Student: The starting design is an antibody Fv against a 3-hydroxyacyl-ACP dehydratase from Elusimicrobiaceae, with each chain numbered sequentially.

Target: MSLETALKNCFTGRRENRFLYLIPPGFPAFEGHFPGNPLLPAVCQTGLCADALSRQEGKPLEISAVARAKFMRPVLPGAQVQITLTPRPDGKTLCELADPISGQKFSQIIVQVKERV

Starting design: VH: QVQLQESGPGLVAPSQSLSITCTVSGFSLTDYVVNWVRQPPGKGLEWLGMILPGGATYYNSALKSRLSISKDNSKSQVFLKMNSLHTDDTARYYCARSDILRMAYWGQGTTLTVSS VL: DIVLTQSPASLSASVGETVTITCRASGNVRNYVAWYQQKQGKSPQLLVYYYSKLADGVPSRFSGSGSGTQYSLKINSLQPEDFGSYYCQHVVDFVTTFGGGTKLEIK

How does it sit?

Tutor: Heavy-chain CDR-H1 and CDR-H2 meet the target's Phe11, Thr12 and Arg14, while CDR-H3 reaches its Thr12, Leu20, Leu22, Gln80 and Ile101. The light-chain loops cover target Leu22, Pro24, Pro25 and Ile101. All structures and binding effects here are computed, not measured.

Student: Light-chain Phe94, in CDR-L3, rests against target Leu22 and Pro24. What would you expect from Phe94→Tyr?

Tutor: Weaker predicted binding than the parent, our best design so far. The pose becomes uncertain; perhaps a hydroxyl suits this nonpolar patch poorly.

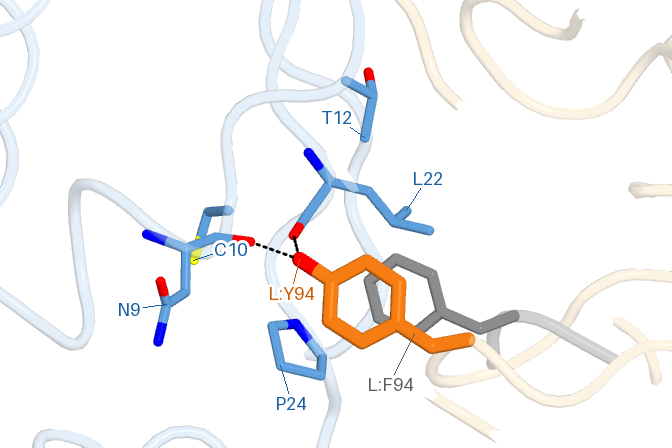
Light-chain Phe94→Tyr near target Leu22 and Pro24, with the old side chain gray, the new one orange and target residues blue. The close-ups each come from a single predicted structure, whose polar contacts are dashed; the text follows the consensus of the predictions, so the two can differ.

Student: Heavy-chain Asp31, in CDR-H1, lies against target Arg14, and their backbones hydrogen-bond. Is Asp31→Lys a poorer binder?

Tutor: Yes, far poorer in the prediction, with no reliable placement. Lysine probably brings unwelcome positive charge near that arginine.

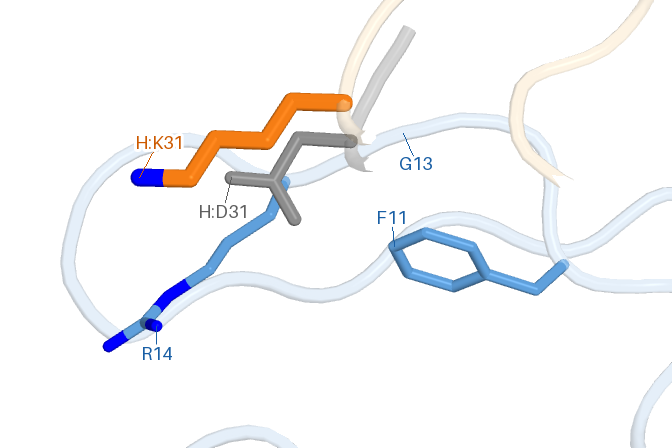
Heavy-chain Asp31→Lys with target Phe11, Gly13 and Arg14.

Student: Nearby, heavy-chain Thr30 grazes target Phe11 and Arg55. Would Thr30→Asp be preferred over the parent?

Tutor: No, the parent is predicted to bind better. The variant's pose is uncertain, and such faint contacts don't explain the loss.

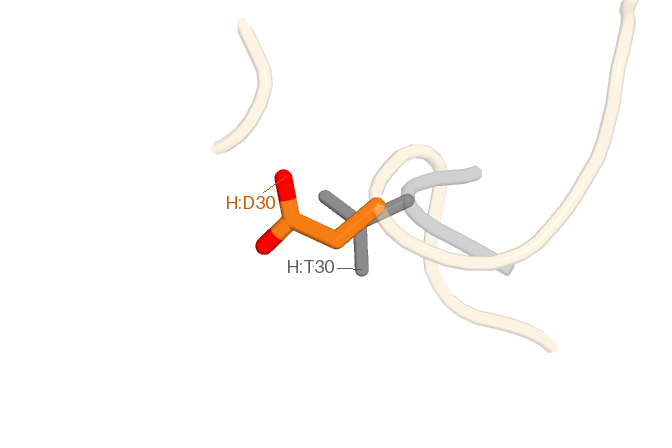
Heavy-chain Thr30→Asp, with no target residue close enough to draw.

Student: Back at heavy-chain Asp31, beside target Arg14: is Asp31→Phe a gain, loss or wash?

Tutor: A large predicted loss, without a dependable pose. A neutral ring also does badly, so the aspartate itself may matter.

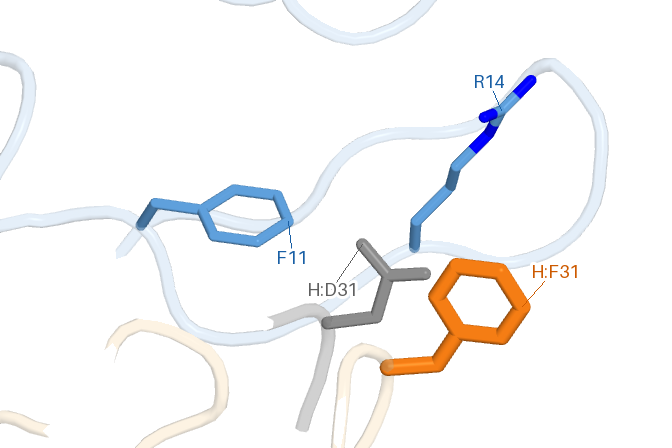
Heavy-chain Asp31→Phe with target Phe11 and Arg14.

Student: Light-chain Asp93, in CDR-L3, touches target Pro25. What should Asp93→Ile do?

Tutor: Probably weaken binding, and the model cannot place it firmly. A branched hydrocarbon may be unsuitable here, even beside proline.

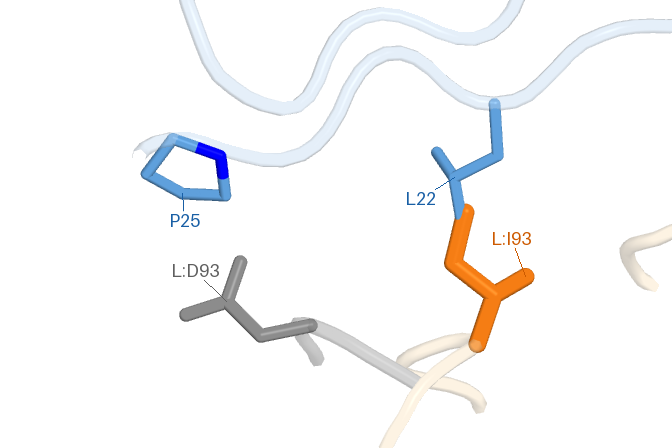
Light-chain Asp93→Ile laid onto the parent's pose, with target Leu22 and Pro25.

Student: Is light-chain Asp93→Asn, at that same Pro25 contact, a poorer binder than the parent?

Tutor: Yes, it is predicted to be, although asparagine still touches the proline. Both replacements remove the charge, which may matter, but the contacts don't show why.

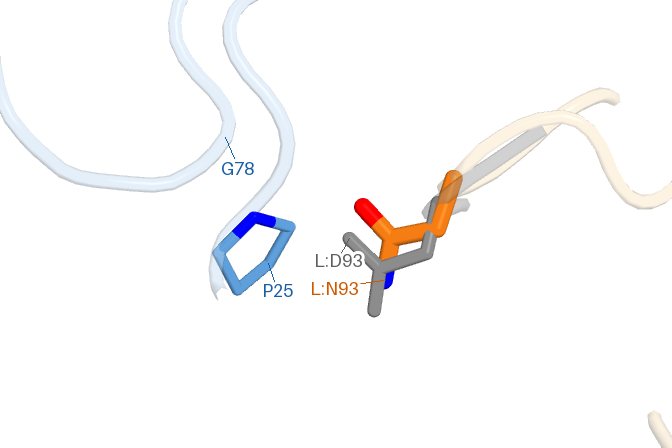
Light-chain Asp93→Asn with target Pro25 and Gly78.

Student: Heavy-chain Pro53, in CDR-H2, nestles against target Phe11 and Thr12. Would Pro53→Ile be preferred?

Tutor: No, the parent's predicted binding is far better, and the variant has no trustworthy pose. Proline's compact ring may both fit the surface and brace the loop.

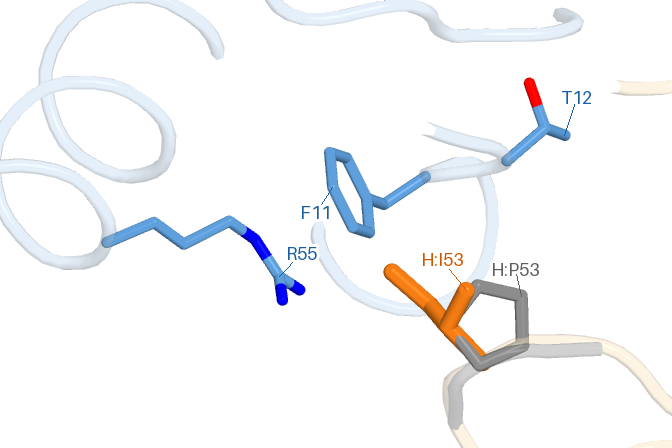
Heavy-chain Pro53→Ile laid onto the parent's pose, with target Phe11, Thr12 and Arg55.

Student: Heavy-chain Tyr32, in CDR-H1, hydrogen-bonds to the backbone of target Arg14. Tyr32→Phe: gain, loss or wash?

Tutor: A large predicted gain, making this the parent. Phenylalanine gives up that bond and only brushes target Thr12 and Arg14. Heavy-chain Asp99 gains a backbone hydrogen bond to target Thr12, while heavy-chain Ile100 leaves target Leu22. Removing the hydroxyl may let CDR-H3 settle more favorably.

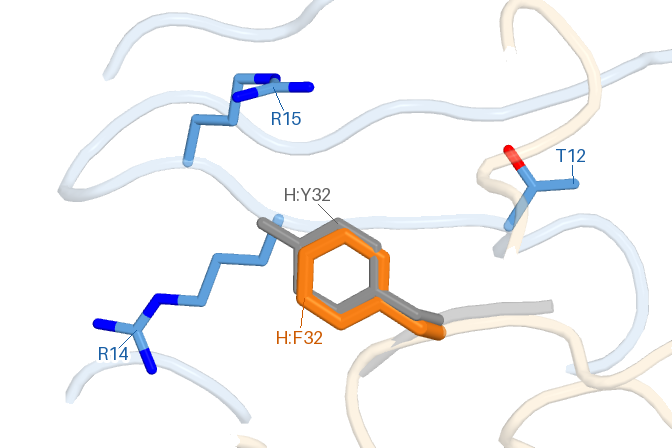
Heavy-chain Tyr32→Phe with target Thr12, Arg14 and Arg15.

Student: On this parent, what would you expect from heavy-chain Asp31→Gly, at the backbone pairing with target Arg14?

Tutor: Much weaker predicted binding and an unresolved pose. Glycine could still make a backbone bond, so together with lysine and phenylalanine, it suggests that the acidic side chain supports this contact.

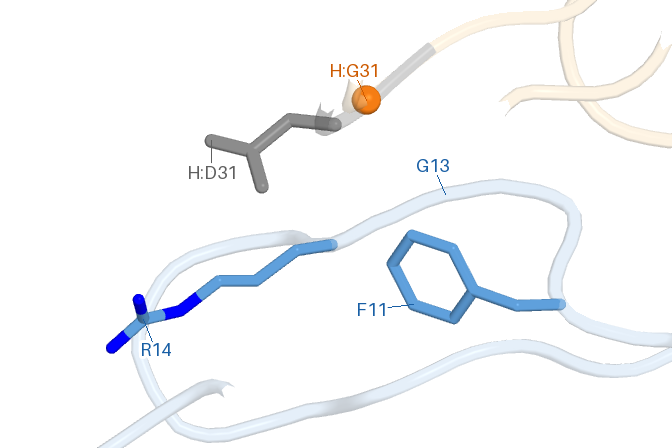
Heavy-chain Asp31→Gly with target Phe11, Gly13 and Arg14.

Student: Heavy-chain Asp99, in CDR-H3, has its bond to target Thr12, a salt bridge with target Arg15 and contact with target Leu20. Is Asp99→Gly a poorer binder?

Tutor: Far poorer, the model predicts, and its placement is doubtful. Glycine cannot form the salt bridge and probably loosens the loop.

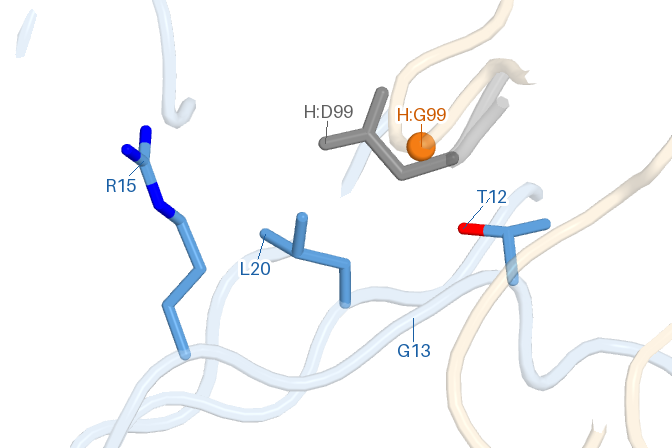
Heavy-chain Asp99→Gly with target Thr12, Gly13, Arg15 and Leu20.

Student: Heavy-chain Phe32 only skims target Thr12 and Arg14. Would Phe32→Ile be preferred?

Tutor: No, the parent is expected to bind far better. Isoleucine just grazes target Thr12. Heavy-chain Ile100 regains target Leu22, but heavy-chain Asp99 loses its Thr12 bond and Leu20 contact, and heavy-chain Leu101 loses target Pro100. A ring without a hydroxyl seems to position CDR-H3 best.

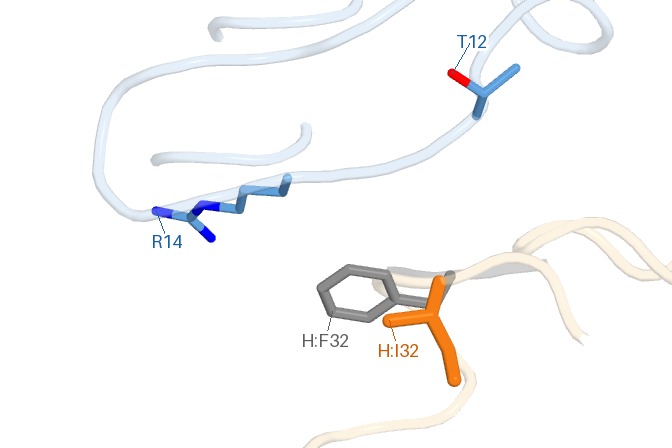
Heavy-chain Phe32→Ile with target Thr12 and Arg14.

Student: Light-chain Phe94→Tyr comes up again, at the contact with target Leu22 and Pro24. Gain, loss or wash on this parent?

Tutor: A large predicted loss, again without a settled pose. The hydroxyl appears unwelcome in both backgrounds.

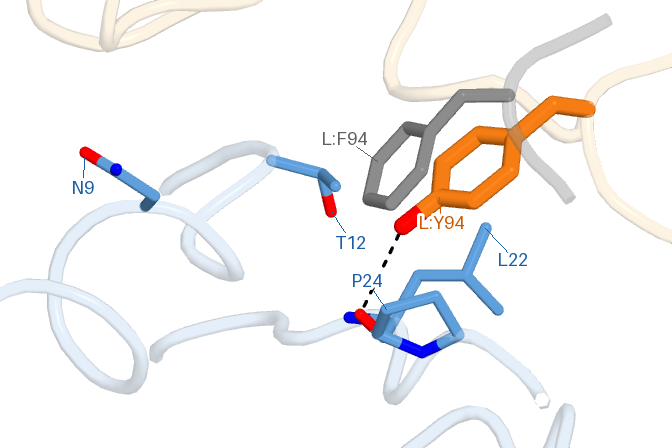
Light-chain Phe94→Tyr with target Asn9, Thr12, Leu22 and Pro24.

Student: Heavy-chain Ala56, in CDR-H2, has no consistent target contact. What should Ala56→Val do?

Tutor: Strengthen binding, by prediction, so it is carried forward. Valine reaches target Asn9, its extra methyl groups probably filling space that alanine leaves open.

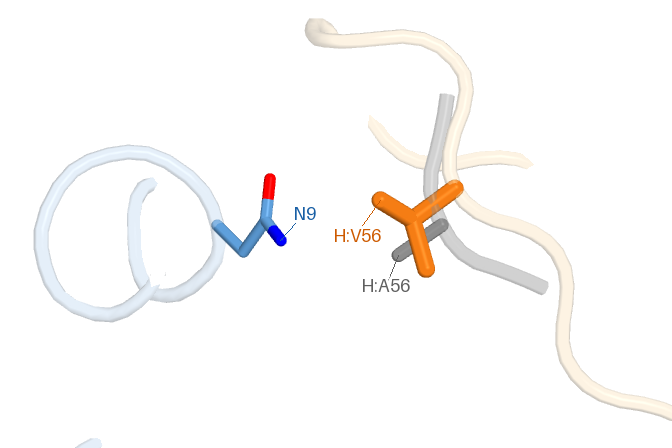
Heavy-chain Ala56→Val with target Asn9.

Student: Heavy-chain Leu101, in CDR-H3, sits against target Gln80, Pro100 and Ile101. Is Leu101→Val a poorer binder?

Tutor: Yes, predicted binding drops sharply. Valine keeps only a faint touch on target Gln80, though heavy-chain Ile100 regains target Leu22. It is probably too short to span the patch.

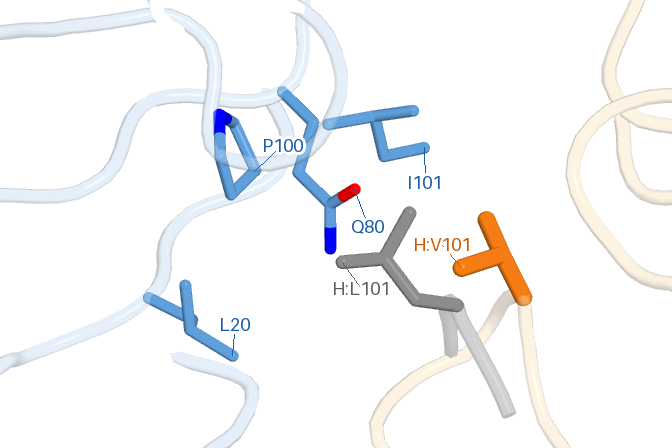
Heavy-chain Leu101→Val with target Leu20, Gln80, Pro100 and Ile101.

Student: Would heavy-chain Leu101→Tyr be preferred against those same three residues?

Tutor: No, the prediction strongly favors the parent. Tyrosine contacts and hydrogen-bonds to target Gln80 but misses the other two, and heavy-chain Asp99 loses its bond to target Thr12. With smaller and larger both losing, leucine's shape seems important.

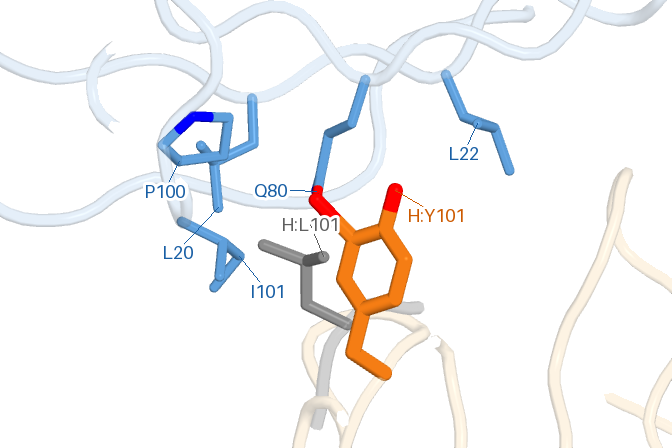
Heavy-chain Leu101→Tyr with target Leu20, Leu22, Gln80, Pro100 and Ile101.

Student: Light-chain Tyr32, in CDR-L1, leans on target Gln80. Tyr32→Trp: gain, loss or wash?

Tutor: A predicted loss. Tryptophan keeps that contact and adds target Leu22 and Ile101, so the contacts don't explain it; the bulk may strain the fit.

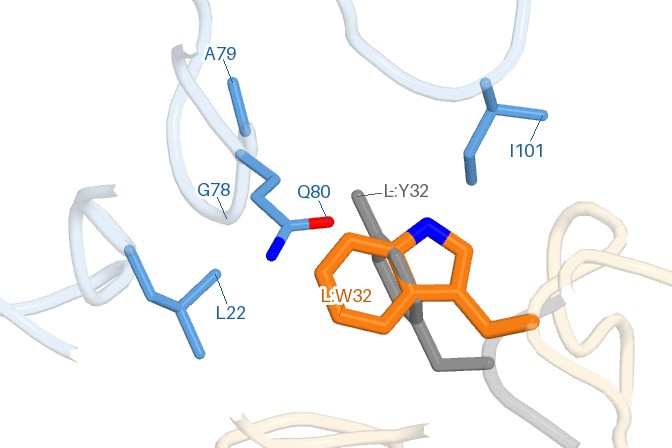
Light-chain Tyr32→Trp with target Leu22, Gln80 and Ile101.

Student: Heavy-chain Gly54, in CDR-H2, makes no lasting target contact. What would you expect from Gly54→Glu?

Tutor: Stronger predicted binding, and it is kept. Glutamate lies against Lys8 and Arg55, both in target helices, and forms a salt bridge with the arginine. Its charge likely complements this basic patch.

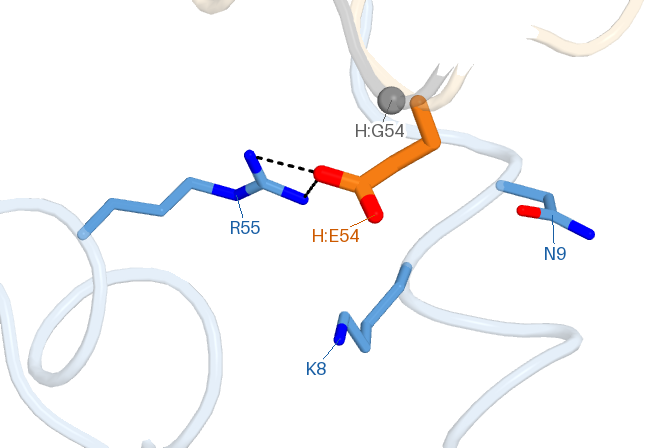
Heavy-chain Gly54→Glu with target Lys8, Asn9 and Arg55.

Student: Which design is best overall?

Tutor: The one with heavy-chain Tyr32→Phe + Ala56→Val + Gly54→Glu. It has a confidently modelled interface and is predicted to bind far better than the start.

Final design: VH: QVQLQESGPGLVAPSQSLSITCTVSGFSLTDFVVNWVRQPPGKGLEWLGMILPEGVTYYNSALKSRLSISKDNSKSQVFLKMNSLHTDDTARYYCARSDILRMAYWGQGTTLTVSS VL: DIVLTQSPASLSASVGETVTITCRASGNVRNYVAWYQQKQGKSPQLLVYYYSKLADGVPSRFSGSGSGTQYSLKINSLQPEDFGSYYCQHVVDFVTTFGGGTKLEIK

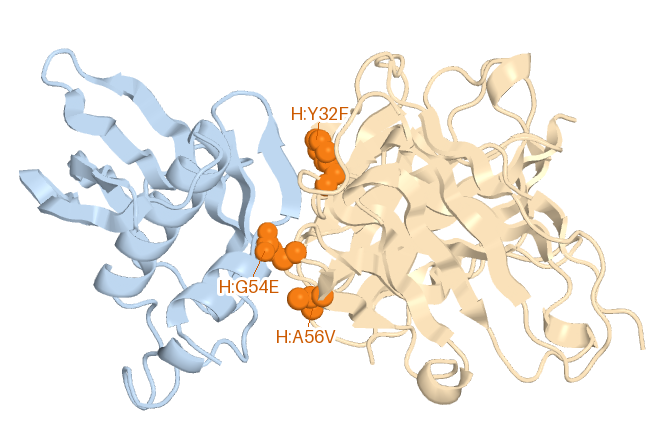
The final complex, with the target pale blue, the binder pale orange and side chains differing from the start as orange spheres.

Student: What does this target want from a binder?

Tutor: The predictions favor acids facing its basic residues: heavy-chain Asp31 by Arg14, Asp99 by Arg15 and Glu54 by Arg55. They favor well-fitted nonpolar side chains too: heavy-chain Pro53 against target Phe11 and Thr12, heavy-chain Val56 against target Asn9, heavy-chain Leu101 across target Gln80, Pro100 and Ile101, and light-chain Phe94 against target Leu22 and Pro24. Heavy-chain position 32 does best with phenylalanine, and light-chain position 93 with aspartate.

They disfavor removing the interface aspartates, adding hydroxyls to those two phenylalanines, resizing heavy-chain Leu101 or enlarging light-chain Tyr32. An added acid does not help everywhere, as heavy-chain Thr30→Asp shows, and an extra contact or hydrogen bond need not improve predicted binding.